Q: A lysine flanked by two glycines sits in a loop at this site, near several aromatic side chains. The target is a YdhG-like domain-containing protein from Spirochaetota, and the binder is a helical minibinder of 69 residues.

Target: MATDKNFTDIDEYIAGCAPELRGRLVELRRFIQELVPEATEAINYRLPTFRLNGDLVYFAAFKNHTGFYPLPEAIETFKDELAGYTMGKGSIQFPHDQPLPFDLIAKLVRHRVAENLAKPAKRERRKPD

Starting binder: MKELMEEILKVEGDKALVFFEYFLDLVGDESDEAKEAYKMLQKRVKNPKIKKDVKEIYEKYLKKLAASQ

Modelled complex:
Amino acid sequence: MATDKNFTDIDEYIAGCAPELRGRLVELRRFIQELVPEATEAINYRLPTFRLNGDLVYFAAFKNHTGFYPLPEAIETFKDELAGYTMGKGSIQFPHDQPLPFDLIAKLVRHRVAENLAKPAKRERRKPD
Amino acid sequence: MKELMEEILKVEGDKALVFFEYFLDLVGDESDEAKEAYKMLQKRVKNPKIKKDVKEIYEKYLKKLAASQ
């Protein structure tokens, strides 16, 4: 299974997914890249990750749903709009038999961007060592 | 899976919810791996040095386990 492999980047992750899911995951990744072009990508604990001043959002492919992880505050903020999906405190399940709700994903991602950028510097700007 | 579980249980803050819920999606809520993760949570919440925000997250998952039994 794709989840049993330790991928190095999101390209490898998507290539390891079932062929019928790859287009969906490419579409999701591209949407987020275009929405937040300054974000960077990583794999954390086998989980595709976008970063902007810390971890931004995560996603994963499962057999019957795409997992999307915009952290708890974003989910709580948009809870009424998310009511049709299965949710945890930090997770949303997007069923594969429905299109991805990109308008809602954009709201979640923008909220996360605002949260990350509003964080005060924990210390003064780092001086070169 | 046991190594991944141990790494995920070290995650702090709001990310802990994400990675634990991700782990449950990977292994299934009723799997032997999920049960083992909950047992490890029980040990970790008893550690007096555990950070408060991490402890609150883990206690919430332990309530979830109790409700599912």

What kind of evidence is there?

A: The structures and binding outcomes are all predictions, with no experiment behind them.

Q: The first round makes the binder substitutions D14S+Y22E. What happens?

A: In helix 2, Asp14 touches target Pro72, while Tyr22 lies against target Leu47, Ala60, Phe62 and Tyr69 and hydrogen-bonds to the Arg46 backbone. Predicted affinity is far lower, so the start remains the current lead. The variant has no reliable placement. A charge probably suits that hydrophobic patch poorly, though D14S may contribute.

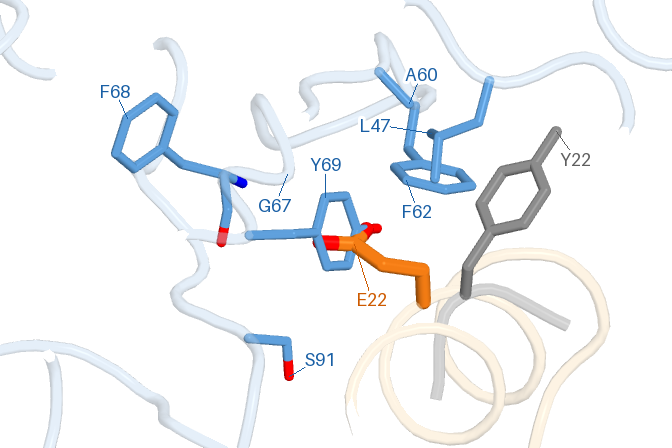
Y22E overlaid on the earlier pose, with the old side chain gray, the new one orange and target residues, including Leu47, Phe62 and Tyr69, blue. Here and below, any dashes link polar atoms that lie close in one sampled model; the description keeps to bonds found in a majority of the models.

Q: What about E7R+F19E?

A: Glu7 in helix 1 touches target Tyr45, and Phe19 in helix 2 meets target Asn44, Tyr45, Leu47 and Tyr58. Computed binding goes down sharply, leaving no dependable pose, and the pair is dropped. Burying a carboxylate among rings and a leucine may be costly, but neither change is isolated here.

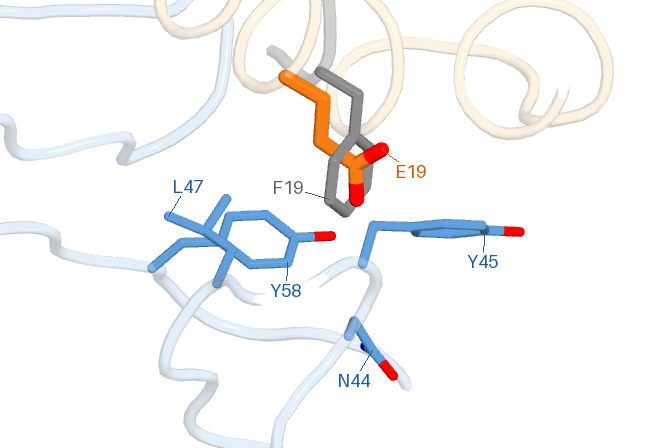
F19E overlaid on the earlier pose, near target Tyr45, Leu47 and Tyr58.

Q: And V18S alone?

A: Val18 in helix 2 nestles among target Tyr58, Tyr69, Leu71 and Gly90. The modelled interaction gets much weaker, so valine stays. No trustworthy pose emerges. In this background, a small polar serine presumably gives up too much nonpolar contact.

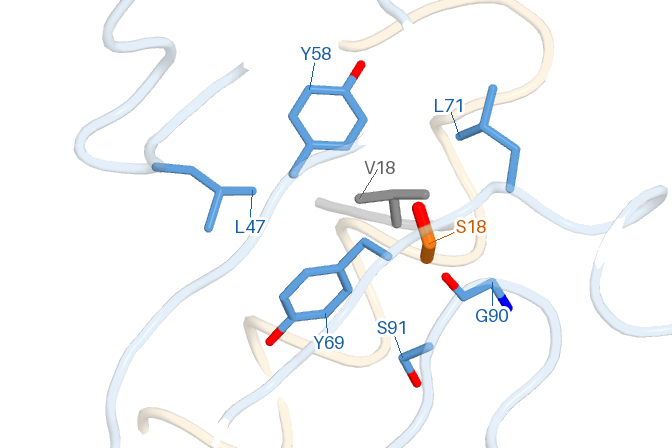
V18S overlaid on the earlier pose, near target Tyr58, Tyr69 and Leu71.

Q: How does L17I+D25E fare?

A: Both are in helix 2. Leu17 touches target Lys89, while Asp25 rests on target Phe62 and hydrogen-bonds to Tyr69 and Gln93. Predicted affinity is higher, making this the current lead. Ile17 and Glu25 keep those contacts, and Glu25 also leans against target Tyr69. Its extra methylene may improve the fit, although Ile17 could share the credit.

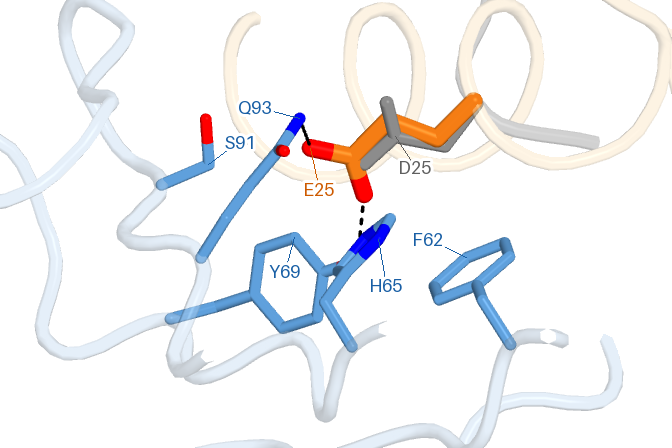
D25E with target Phe62, His65, Tyr69 and Gln93.

Q: What does Y22F+Q42M do?

A: Tyr22 occupies the hydrophobic patch and bonds to the target's Arg46 backbone; Gln42 in helix 3 has no lasting target contact. Computed binding goes up, and both substitutions carry forward.

Phe22 keeps the patch contacts without the hydrogen bond, and Met42 stays off the interface. Binder Glu25 trades its packing against target Tyr69 for a hydrogen bond to His65, while binder Lys15 and Asp53 settle against target Asp55 and Lys89, respectively. The ring seems to matter more than the hydroxyl, though an indirect effect of Met42 is possible.

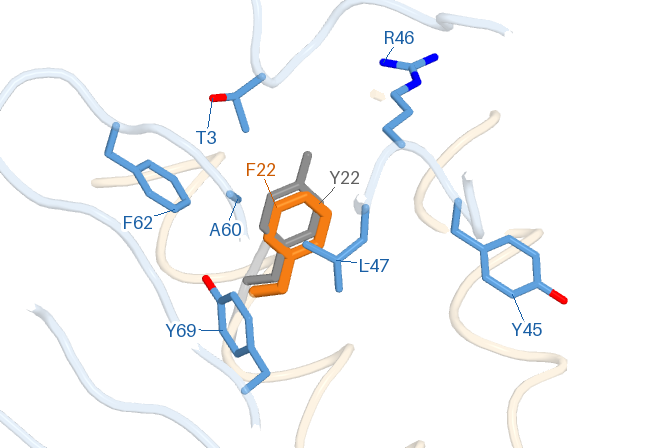
Y22F with target Arg46, Leu47, Ala60, Phe62 and Tyr69.

Q: What comes of F22Y+I57L?

A: Phe22 covers that same patch, and Ile57 in helix 4 touches target Lys89. The pair scores far below the current lead and is discarded. Both new residues keep their partners, but binder Lys15, Ile17 and Val18 lose packing against target Asp55, Pro72 and Gly90, respectively. An unpaired hydroxyl or leucine's different branching might shift helix 2.

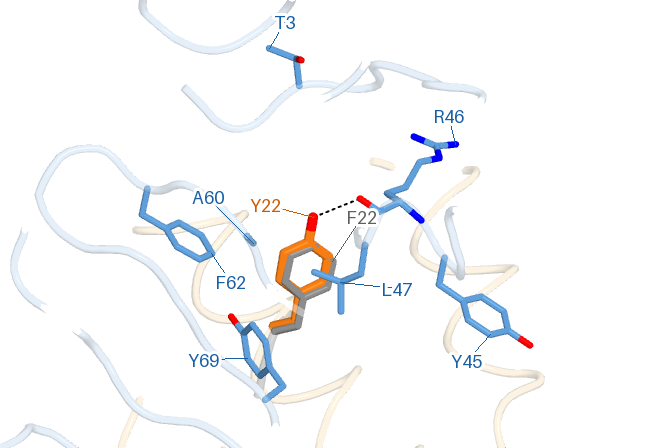
F22Y with target Leu47, Ala60, Phe62 and Tyr69.

Q: And E21W+D53G?

A: Glu21 in helix 2 hydrogen-bonds to the backbone of target Lys89, Gly90 and Ser91, and to the Ser91 side chain. Asp53 in helix 4 forms a salt bridge with target Lys89. Predicted affinity is much lower, and neither is kept. The pose is uncertain, but tryptophan cannot accept hydrogen bonds as a carboxylate does, and glycine removes a charge, so both may loosen the hold on this loop.

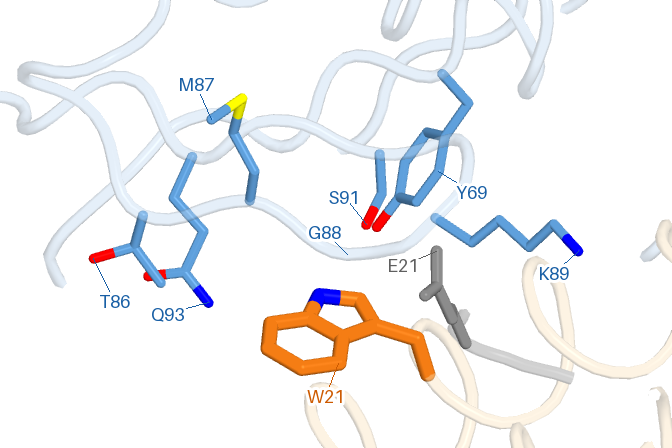
E21W with target Gly88, Lys89 and Ser91.

Q: What happens with L4M+F22D?

A: Leu4 in helix 1 lies against target Tyr45 and Arg46, and Phe22 sits on the hydrophobic patch. The modelled interaction gets far weaker, so the current lead stands. No reliable arrangement is found. As with Y22E, an acid replacing the ring is the likely cause, though again it comes with another change.

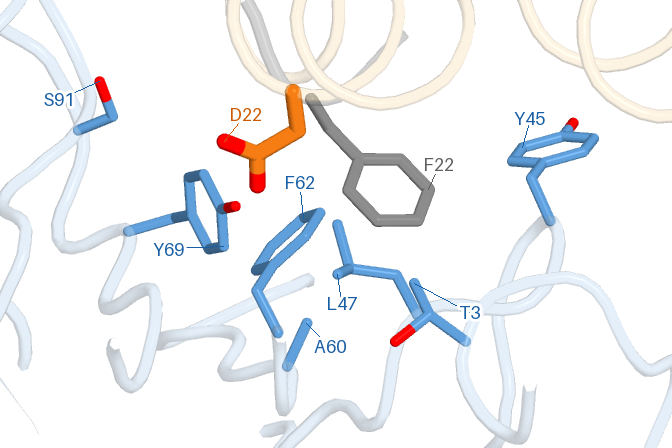
F22D overlaid on the earlier pose, near target Leu47, Phe62 and Tyr69.

Q: How about L62K?

A: Leu62 in helix 4 makes no persistent target contact. Computed binding is essentially unchanged, and leucine stays. Lys62 finds no partner either, which probably explains the indifference.

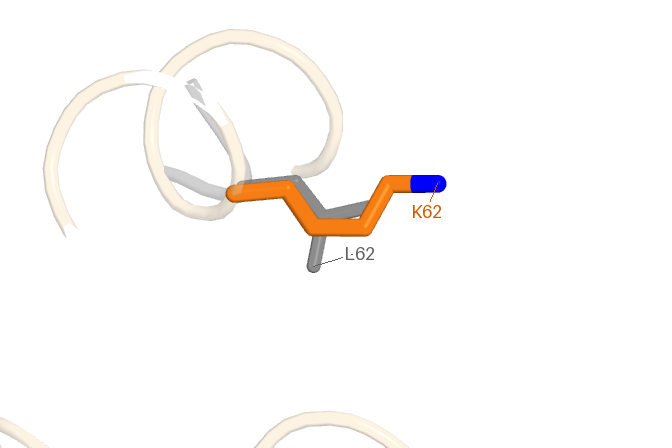
L62K, with no target residue near enough to draw.

Q: What does L4Y+F22W give?

A: Leu4 touches target Tyr45 and Arg46; Phe22 touches target Leu47, Ala60, Phe62 and Tyr69. The pair scores about level with the current lead and is not adopted. Tyr4 only grazes target Arg46, Trp22 exchanges target Ala60 for Arg46, and binder Phe19 leaves target Asn44. The patch apparently has room for a larger ring.

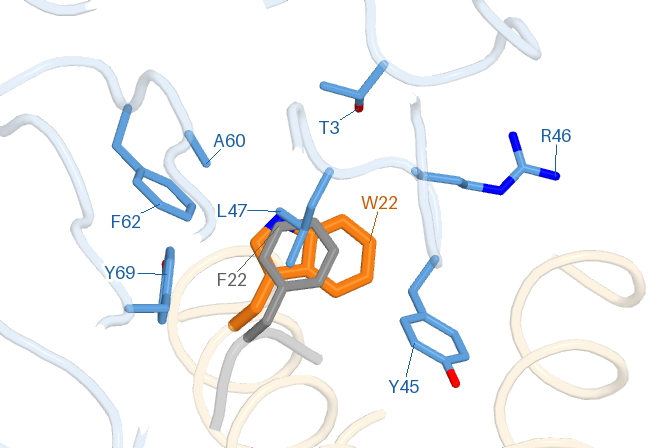
F22W with target Arg46, Leu47, Phe62 and Tyr69.

Q: And L4Y by itself?

A: Leu4 again starts against target Tyr45 and Arg46. Predicted affinity is about the same, so leucine remains. Tyr4 keeps both contacts and hydrogen-bonds to the target's Tyr45 backbone, while binder Phe19 loses target Asn44. The new bond may merely replace one to water.

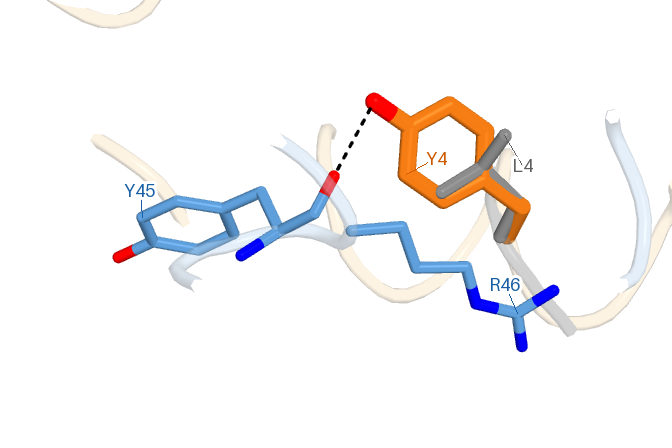
L4Y with target Tyr45 and Arg46.

Q: What follows from F19V+E21F?

A: Phe19 contacts target Asn44, Tyr45, Leu47 and Tyr58, and Glu21 bonds to the target's Lys89 loop. Computed binding goes down steeply, and the pair is set aside. Val19 reaches only target Tyr45, and Phe21 touches target Ser91 without hydrogen bonds. Binder Glu7 loses target Tyr45, and binder Glu56 and Ile57 lose target Lys89. The missing loop bonds are a plausible cause, though valine may also hurt.

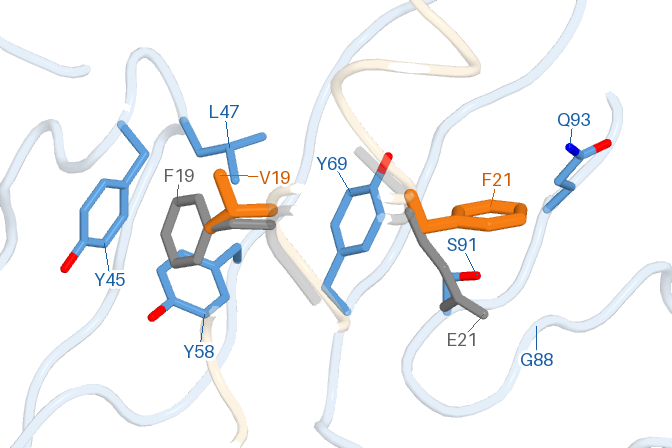
F19V+E21F with target Tyr45, Leu47, Tyr58 and Ser91.

Q: What about F19L?

A: Phe19 starts with those same partners. The modelled interaction gets stronger, and this becomes the current lead. Leu19 touches only target Tyr45. Binder Met1 now meets target Asp4, with a backbone hydrogen bond, and binder Lys15 shifts its packing from target Asp55 to Tyr45. Leucine's own contacts do not explain the gain; perhaps its smaller size lets the binder settle differently.

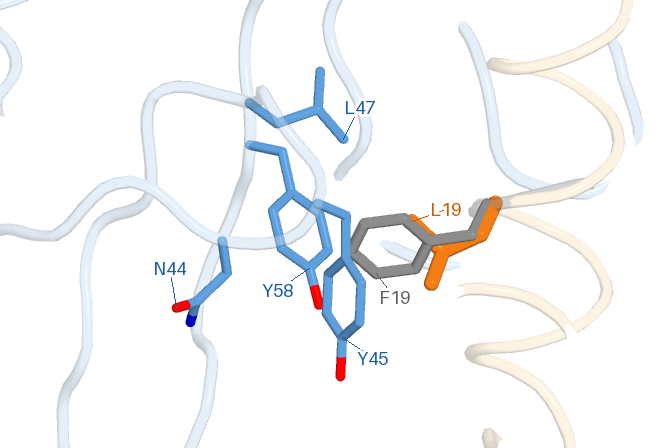
F19L with target Asn44, Tyr45, Leu47 and Tyr58.

Q: How does E7R+I17L turn out?

A: Glu7 now forms a salt bridge with target Arg46, while Ile17 just brushes target Pro72, Lys89 and Gly90. Predicted affinity is lower, so neither is retained. Arg7 lies against target Tyr45, Leu17 skims target Pro72, and binder Met1 and Leu26 lose target Asp4 and Ala2, respectively. The broken salt bridge is the likeliest cause.

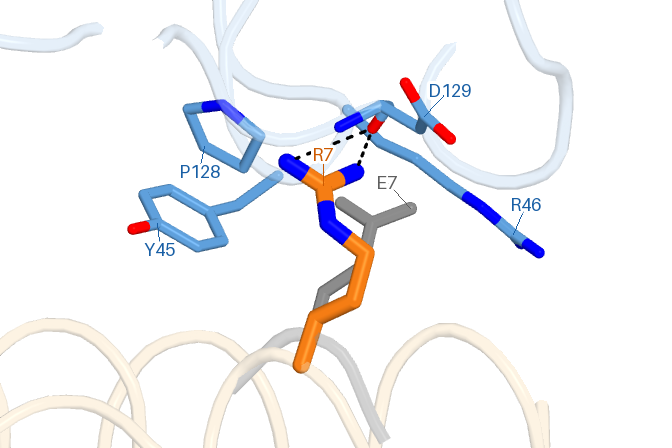
E7R with target Tyr45, Arg46, Pro128 and Asp129.

Q: And E7R alone?

A: Glu7 begins paired with target Arg46. This also scores below the current lead and is dropped. Arg7 again meets target Tyr45, and the same binder Met1 and Leu26 contacts vanish, although binder Phe22 gains target Thr3. E7R is therefore enough for a predicted loss, probably because it puts a positive charge where the target's arginine favors a negative one.

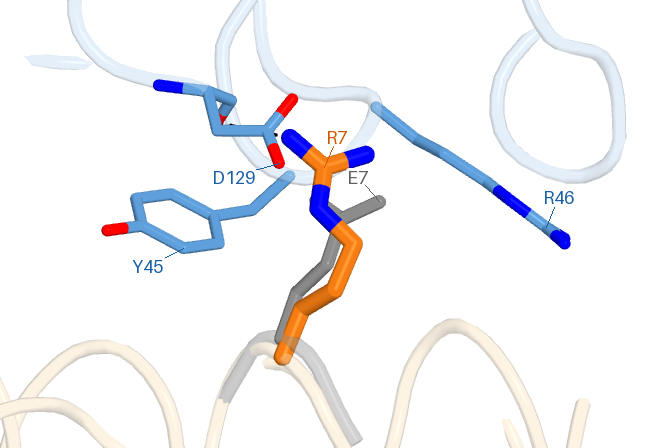
E7R with target Tyr45, Arg46 and Asp129.

Q: What does V27I+V45I do?

A: Neither binder Val27 in helix 2 nor Val45 in a loop consistently touches the target. Computed binding holds roughly steady, and both valines stay. The isoleucines make no lasting contact either, so these mild changes probably go unfelt at the interface.

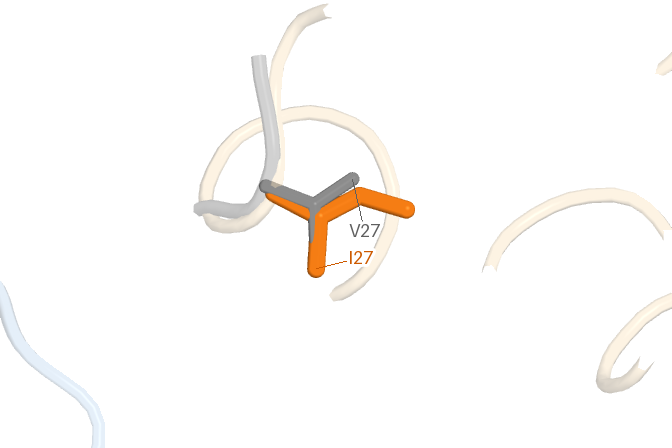
V27I, with no target residue near enough to draw.

Q: What happens with I17L+V18S?

A: Ile17 lightly touches target Pro72, Lys89 and Gly90; Val18 sits among target Tyr58, Tyr69, Leu71 and Gly90. Predicted affinity is about equal, and the current lead stays.

Leu17 rests on target Pro72. Ser18 loses the tyrosines but keeps target Leu71 and Gly90, hydrogen-bonding to the glycine's backbone. Binder Lys15, Leu19 and Phe22 gain target Leu71, Tyr58 and Ala60, respectively, while binder Met1 loses target Asp4 and the Glu7 salt bridge breaks. V18S brings a large predicted loss in the starting design, which also has Leu17, so the other substitutions adopted since then probably make serine tolerable.

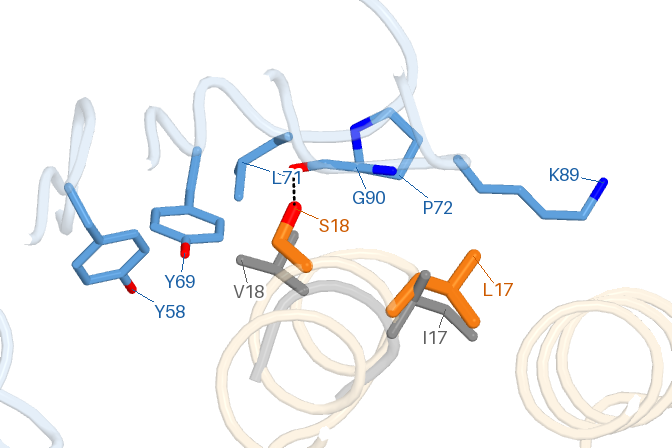
I17L+V18S with target Tyr58, Leu71, Pro72 and Gly90.

Q: And E3R+E21M?

A: Glu3 in helix 1 grazes target Arg46, and Glu21 hydrogen-bonds to the target's Lys89 loop. The modelled interaction gets much weaker, and the pair is rejected. Arg3 brings a like charge near target Arg46, while Met21 touches the loop without bonding to it. Binder Met1 loses packing against target Asp4, Glu7 its salt bridge, and Lys60 its hydrogen bond to the target's Met87 backbone. Repulsion and lost hydrogen bonds may both contribute.

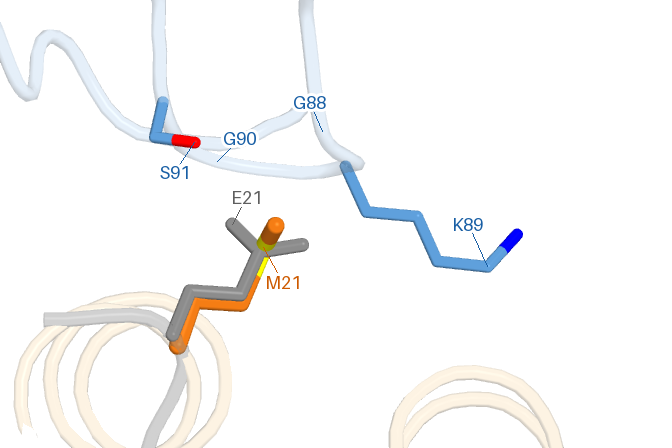
E21M with target Gly88, Lys89, Gly90 and Ser91.

Q: Which design is best overall?

A: The one carrying L17I+F19L+Y22F+D25E+Q42M, whose predicted affinity is far higher than the start's, with a confidently modelled interface.

Final binder: MKELMEEILKVEGDKAIVLFEFFLELVGDESDEAKEAYKMLMKRVKNPKIKKDVKEIYEKYLKKLAASQ

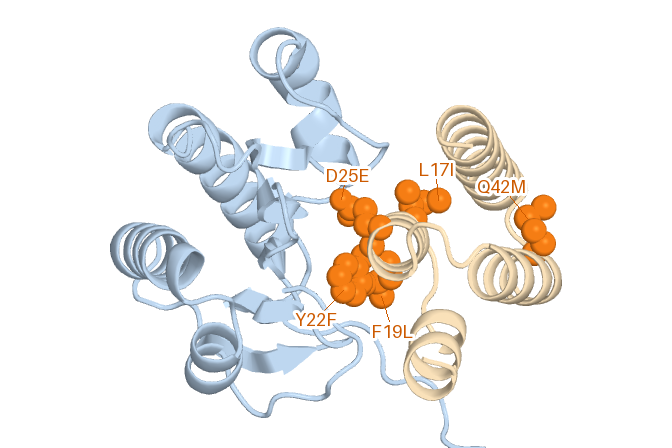
The whole final complex, with the target pale blue, the binder pale orange and side chains that differ from the start as orange spheres.

Q: What does this target want from a binder?

A: The predictions favor an interface built around helix 2. Binder position 21 suits a glutamate that hydrogen-bonds to the target's Lys89 loop. Position 22 suits an aromatic ring against target Leu47, Phe62 and Tyr69, with phenylalanine in the best design and tryptophan apparently tolerated. Leucine is favored over phenylalanine at 19, and glutamate at 25 reaches target His65, Tyr69 and Gln93. Valine is the safer choice at 18, where serine depends on the background.

Around that helix, the predictions favor complementary charges: binder Glu7 with target Arg46, binder Lys15 with target Asp55, and binder Asp53 and Glu56 with target Lys89. Arginine at 7 is computed to be unfavorable. So are variants with acids at 19 or 22, hydrophobic residues at 21, or arginine at 3, although those warnings rest on paired substitutions.